Mutating a minibinder against a Serratia fimbrial protein

The target is a fimbrial protein from Serratia.

Target sequence: MINIWRQILISALVGFTVSNAYAVDMQFKGTLIEPPPCVVNGGQDINVSFDKVGINKIDGDSYRKEINFILDCIDSPPWTMSMTLSSSSVASFSSGTIQSTINGLGIKIYSDGKPIVFSQPILIDPARRPKLEAVPLSESGVTLSEGKFTASATLTVQYQ

Starting binder sequence: NAAIEAGNRETYRAWLEYMRRKRARIESGEPDDEPLPVFRYSRLLVIEPSDDDDAGALSKDAQ

A model of the two together, with the target as the first chain:
Amino acid sequence: MINIWRQILISALVGFTVSNAYAVDMQFKGTLIEPPPCVVNGGQDINVSFDKVGINKIDGDSYRKEINFILDCIDSPPWTMSMTLSSSSVASFSSGTIQSTINGLGIKIYSDGKPIVFSQPILIDPARRPKLEAVPLSESGVTLSEGKFTASATLTVQYQ
Amino acid sequence: NAAIEAGNRETYRAWLEYMRRKRARIESGEPDDEPLPVFRYSRLLVIEPSDDDDAGALSKDAQ
Repeated sequence: MINIWRQILISALVGFTVSNAYAVDMQFKGTLIEPPPCVVNGGQDINVSFDKVGINKIDGDSYRKEINFILDCIDSPPWTMSMTLSSSSVASFSSGTIQSTINGLGIKIYSDGKPIVFSQPILIDPARRPKLEAVPLSESGVTLSEGKFTASATLTVQYQ
Repeated sequence: NAAIEAGNRETYRAWLEYMRRKRARIESGEPDDEPLPVFRYSRLLVIEPSDDDDAGALSKDAQ
């Protein structure tokens, strides 16, 4: 019993004295690393999941969803912040629209009720970031295939 | 995505170097007139099916 207790104490002291400090560092300390200016969504990708979408119900407004994410930035009033959305797969048939994996199906993105302009910075305040929304949109004259769909874009936050 | 993570790390490294220079200027009493670096942090926005059987699907019969 005493020998086991001494081993427990030695392990606790070693953990307390930095040899295995990575656990302690994760719990309480960021002192070796300056905090980043911004963390978007806790370092996790922002996911938007649509329920089943009716082809005949797509009208540019049905199935509209808010894009929820956490923006956690340092408070720095003398500096400006901006947010930019970009995608390698921009649809040409409507403004602010990401091409999905289904030909003729896009996902239109709104910022504060207006179609987003890809790759154009939006000045923001961390306490007042724009409301982002996503809505399915179909290309006129294209027959949509049934099936699961995906789309993606990159959200970038920038200090200037 | 690995490219995004690498970009975030590189920009953050540049931020740390800026902060080191800034601290050195303050300690030496020099003016703090170096412009703020552009810091960029990126995440993917992903539209995808949920784990639900009927989520994220385009269908003729959906409501």

The structures and binding effects described here, however plausible, are predicted rather than measured.

What happens when the starting binder, our first incumbent, takes L45K and E48H in its first strand and K60I in its tail?

Result: Predicted affinity falls sharply, and the variant cannot be placed reliably on the target. Binder L45 normally sits among target I46, I67, L85 and A153, where burying a lysine's charge is probably costly. Binder E48 and K60 also touch the target, so the blame may be shared.

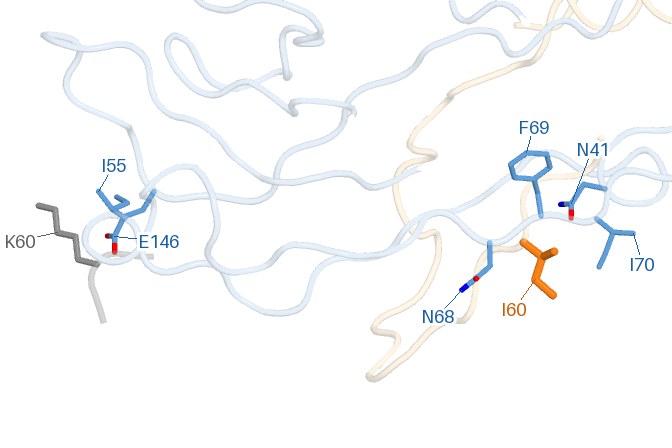
K60I, with the variant overlaid on the incumbent's pose and target residues including I55 and E146 (old side chain gray, new orange, target blue). Each close-up shows one of several predicted models, with close polar atoms joined by dashes; only those that persist from model to model count as bonds in the text.

Does Q63L, at the binder's C terminus, make a difference?

Result: Predicted affinity holds about level. This residue hydrogen-bonds to target Y63 through its backbone, which leucine does just as glutamine did. A tie leaves the incumbent in place.

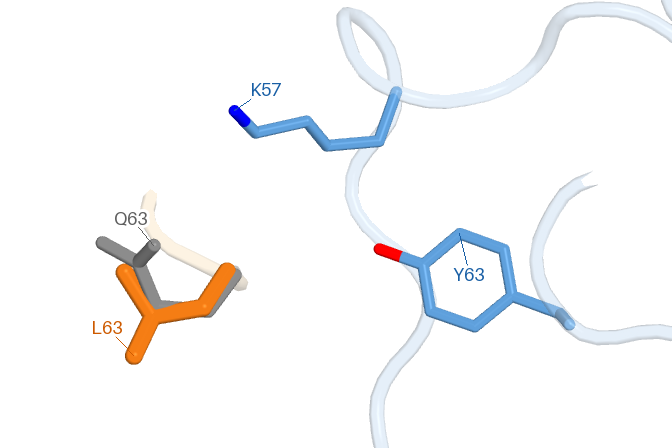
Q63L beside target K57 and Y63.

How about R40Y, L44Y and E48L, all along the binder's first strand?

Result: The variant roughly matches the incumbent in silico. Binder Y40 still lies against target T156 and Q158 but lacks arginine's hydrogen bond to Q158. Binder Y44 keeps the contact with target D45, and binder L48 adds one with target N47. Gains and losses may cancel.

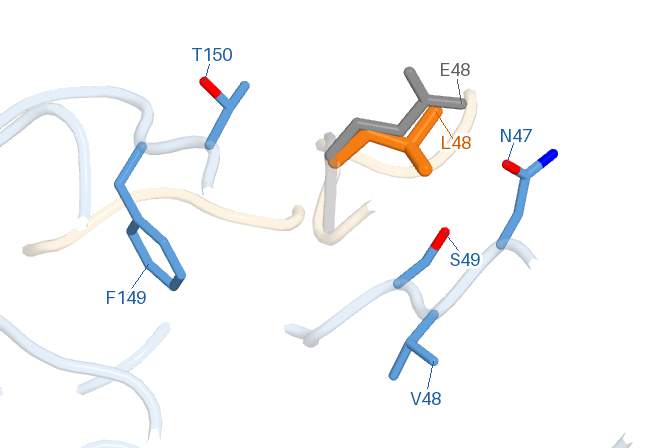
E48L with target N47, V48, S49 and T150.

What would you expect from F39L and A57G, one in each binder strand?

Result: Predicted affinity rises, and both mutations enter the incumbent. Binder residue 39 shifts its side-chain contact from target P37 to Y159, while G57 keeps its backbone bond to target V53. The backbone of target F50 now pairs with binder E48 and S50 instead of G56. Glycine's flexibility may permit this rearrangement, but neither mutation is tested alone.

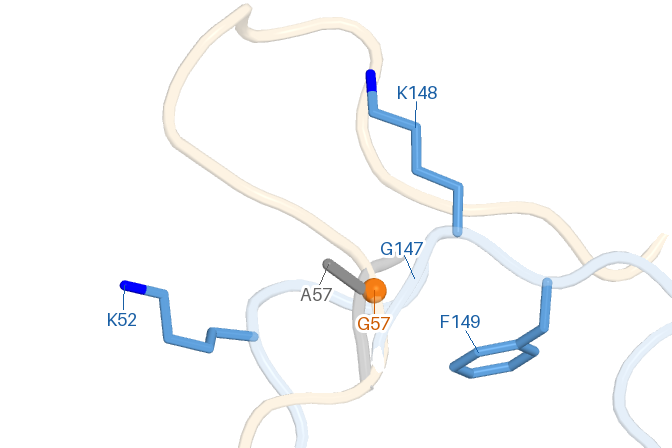
A57G near target K52, G147, K148 and F149.

Suppose E48L is paired with S59R in the binder's second strand. What follows?

Result: Little changes in predicted affinity, so neither is kept. Binder L48 again reaches target N47, and R59 adds target G147 to its contact with K52. The backbone pairing at both positions survives and may matter more than the side chains.

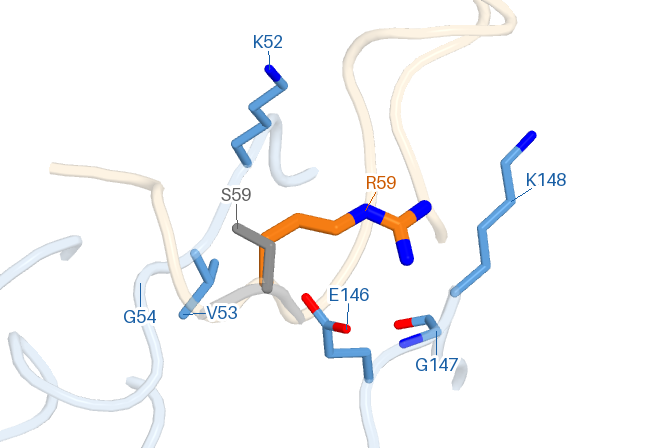
S59R with target K52, V53 and G147.

What comes of combining I4F in the binder's helix with L45D and L58A in its strands?

Result: This variant badly underperforms in silico, with no dependable model of the complex. In the incumbent, I4 touches target T154, and L58 nestles among target V53, I55, I102, L144 and F149. Alanine would leave much of that pocket empty, and aspartate would bring charge into the hydrophobic site of binder L45. Either could explain the loss.

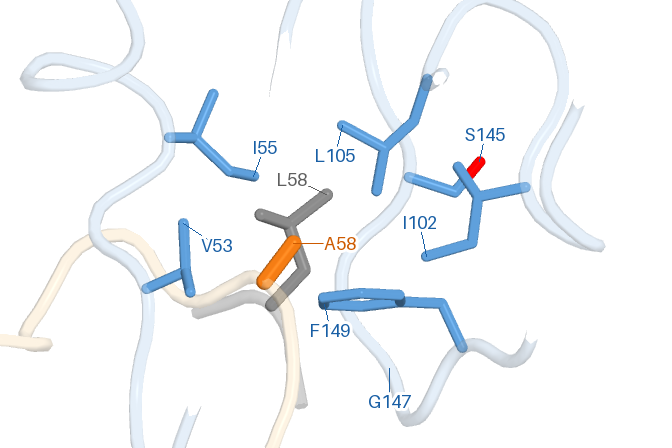
L58A amid target V53, I55, I102, L105 and F149.

How does the single helix mutation Y12H fare?

Result: It is expected to be neutral and is set aside. The smaller ring still rests on target P36, but tyrosine's hydrogen bond to the backbone of target E34 disappears. Elsewhere, binder D54 gains a hydrogen bond with target K52.

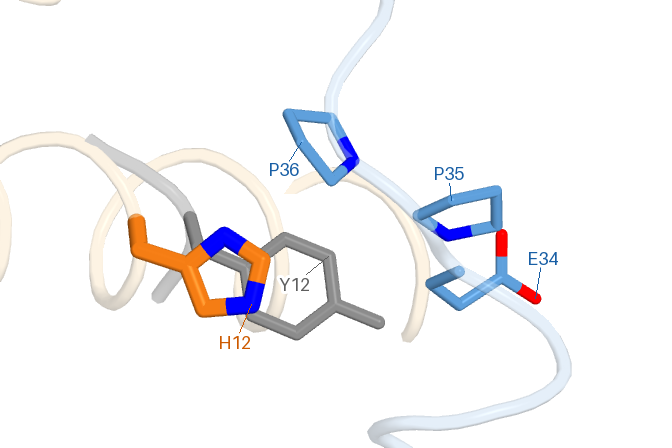
Y12H alongside target E34, P35 and P36.

And L36F, in the loop before the binder's first strand?

Result: The computed outcome is a draw, and leucine stays. Both side chains lean on target W79, with phenylalanine exchanging target Q160 for Y159. Either hydrophobic shape seems adequate here.

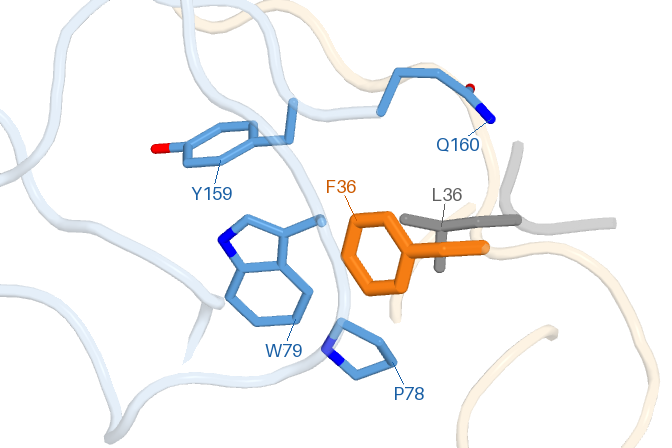
L36F with target P78, W79, Y159 and Q160.

What if Y12H comes with Y41F in the first strand and D53N in the loop between the strands?

Result: The trio outperforms the incumbent in silico and replaces it. Binder F41 keeps its backbone bond to target V157 and now settles against target P36, P37, C38 and Y159, a largely nonpolar patch that may suit a ring without a hydroxyl. Binder H12 touches target P35 and P36 and hydrogen-bonds to the E34 backbone, while binder residue 53 has no lasting contact before or after. Y41F is a plausible contributor, though this step does not isolate it.

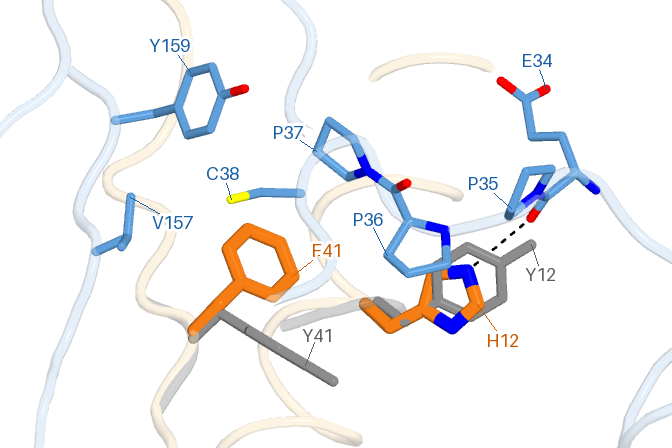
Y41F and Y12H with target E34 through C38, V157 and Y159.

Where do the strand mutations R40M and L45V take the binder?

Result: Together they are expected to hurt, and the incumbent stands. Methionine gives up the hydrogen bond to target Q158. Valine still meets target I46 and A153 but no longer reaches I67 and L85, suggesting that this pocket needs length as well as hydrophobicity.

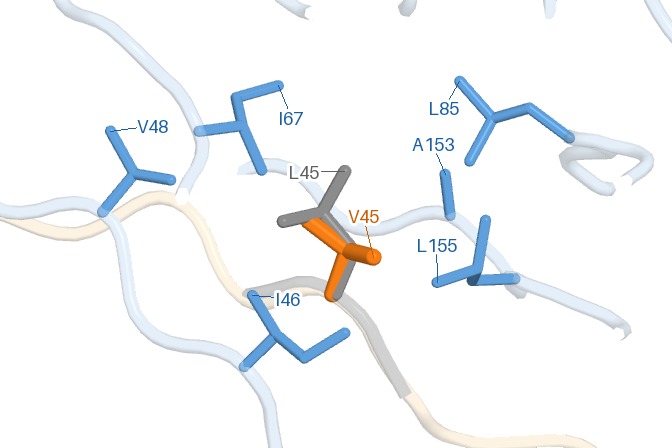
L45V among target I46, I67, L85 and A153.

Now consider R40I and L45K, with A55L in the loop between the strands. What is your guess?

Result: Predicted affinity drops steeply, and no trustworthy bound arrangement emerges. Isoleucine cannot supply arginine's side-chain hydrogen bond, whereas binder A55 had bonded to target K52 only through its backbone. Every variant so far with a charge at binder position 45 has fared this way, which implicates that charge, although other mutations always accompany it.

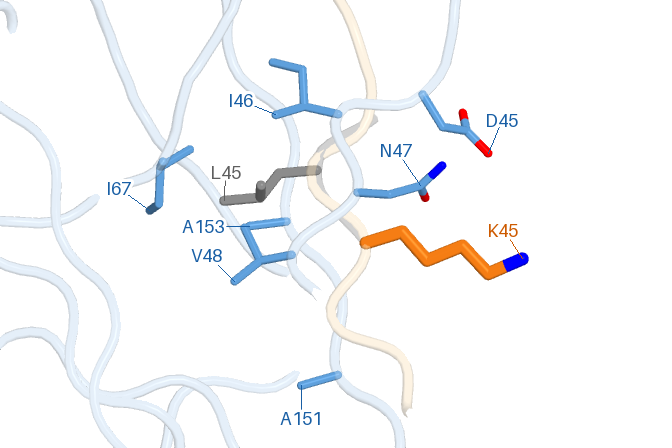
L45K with target I46, V48, I67 and A153.

How does the binder respond to L44K in its first strand, with L36K and S50F in the flanking loops?

Result: It performs on a par with the incumbent in silico, and nothing is adopted. Binder K36 touches target P78 and W79. Binder K44 loses the contact with target D45 despite their opposite charges. The new phenylalanine lies against target S49 and D51 but forfeits serine's hydrogen bond to D51.

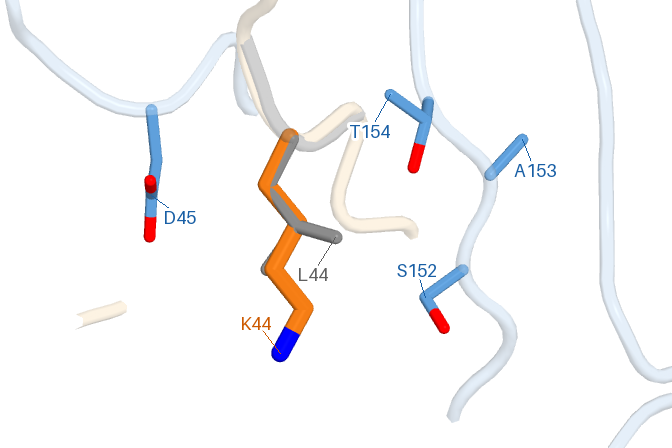
L44K near target D45, S152 and T154.

What about V46N in the first strand together with the loop mutation A55H?

Result: Predicted affinity falls. Binder N46 gains a hydrogen bond to target N47 but loses valine's contact with target D45, and both mutated positions retain their backbone bonds. Asparagine is less inclined to form a strand than valine, which may matter, though H55 could also contribute.

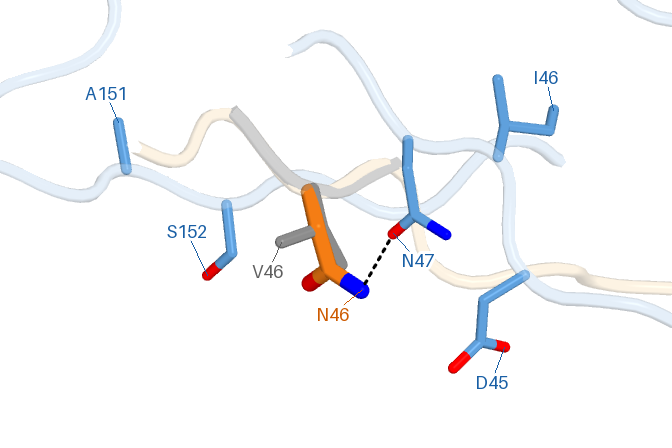
V46N beside target D45, I46 and N47.

What does L44F do by itself?

Result: It underperforms the incumbent in silico. Like leucine, phenylalanine touches target D45 and pairs with the backbone of target I46, so the contacts do not explain the loss. Nor is bulk a clear answer, since tyrosine was tolerated here in an earlier combination.

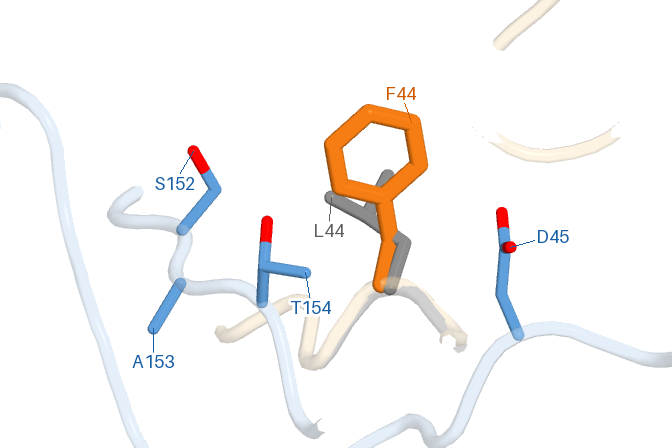
L44F with target D45, S152, A153 and T154.

What if L39F restores the starting residue, while R40A and S50A shorten a strand and a loop side chain?

Result: The combination is expected to hurt. Binder F39 keeps its backbone bond to target Y159, but binder F41 loses touch with that residue. The alanines remove side-chain hydrogen bonds to target Q158 and D51, a possible cost that cannot be separated from the effect of L39F.

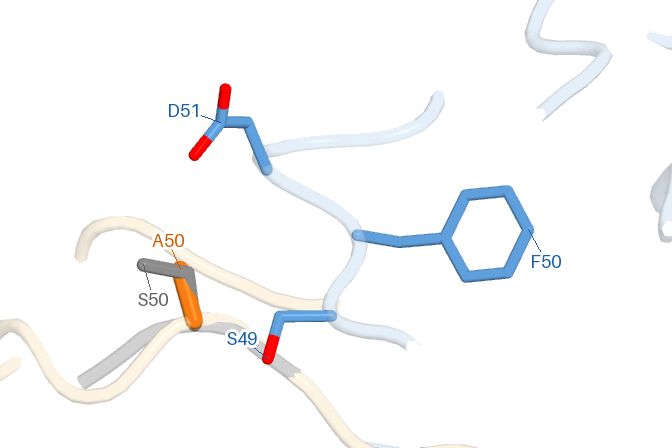
S50A next to target S49, F50 and D51.

Does T11S, which removes a methyl group from the binder's helix, change anything?

Result: Predicted affinity rises, and the mutation joins the incumbent. Neither threonine nor serine makes a persistent contact with the target. Binder S42 gains some packing against target T156, but the contacts offer no direct explanation.

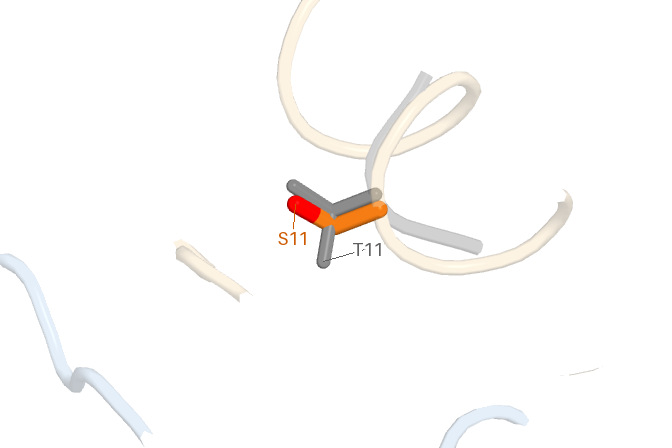
T11S, with no target residue near enough to be drawn.

And how does I4Q, in the same helix, compare?

Result: It underperforms in silico, so isoleucine stays. Binder I4 rests against target T154, which glutamine only grazes, and binder V46 also loses contact with target D45. A branched nonpolar side chain probably fits better against that threonine.

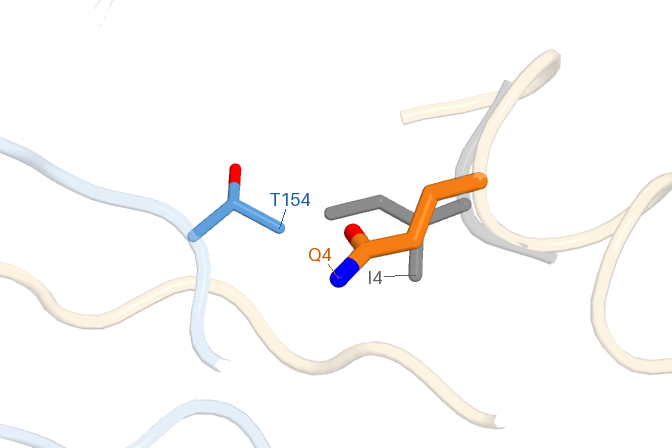
I4Q with target T154.

The best design of the series carries T11S, Y12H, F39L, Y41F, D53N and A57G. It far outperforms the start in silico, and its interface is modelled with confidence.

Final binder sequence: NAAIEAGNRESHRAWLEYMRRKRARIESGEPDDEPLPVLRFSRLLVIEPSDDNDAGGLSKDAQ

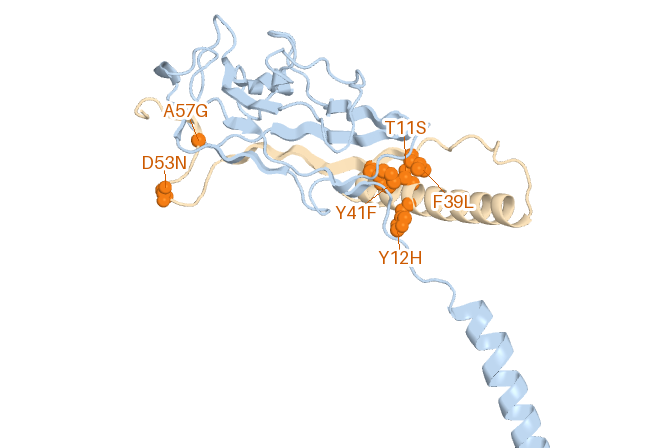
The whole final complex, with the target pale blue, the binder pale orange and side chains that differ from the start as orange spheres.

So what does this target want from a binder? The predictions favor strands that pair with its backbone, through binder residues 39 to 48 and 57 to 59, and fill its hydrophobic pockets. Binder L45 reaches target I67 and L85, binder I47 (never varied) meets target V48, F50 and I107, and binder L58 sits among target I55, I102 and F149. The best model also places binder F41 against target P36 and P37, and binder W15 against target W79.

Around that core, single mutations favor isoleucine over glutamine at binder position 4, serine over threonine at 11 and leucine over phenylalanine at 44. Combined mutations give less certain support to binder L39, V46 and G57, and to the hydrogen-bonding R40 and S50, while positions 36, 48, 59 and 63 appear tolerant. Above all, the predictions argue against a charge at binder position 45, and they suggest caution about shortening L45 or L58.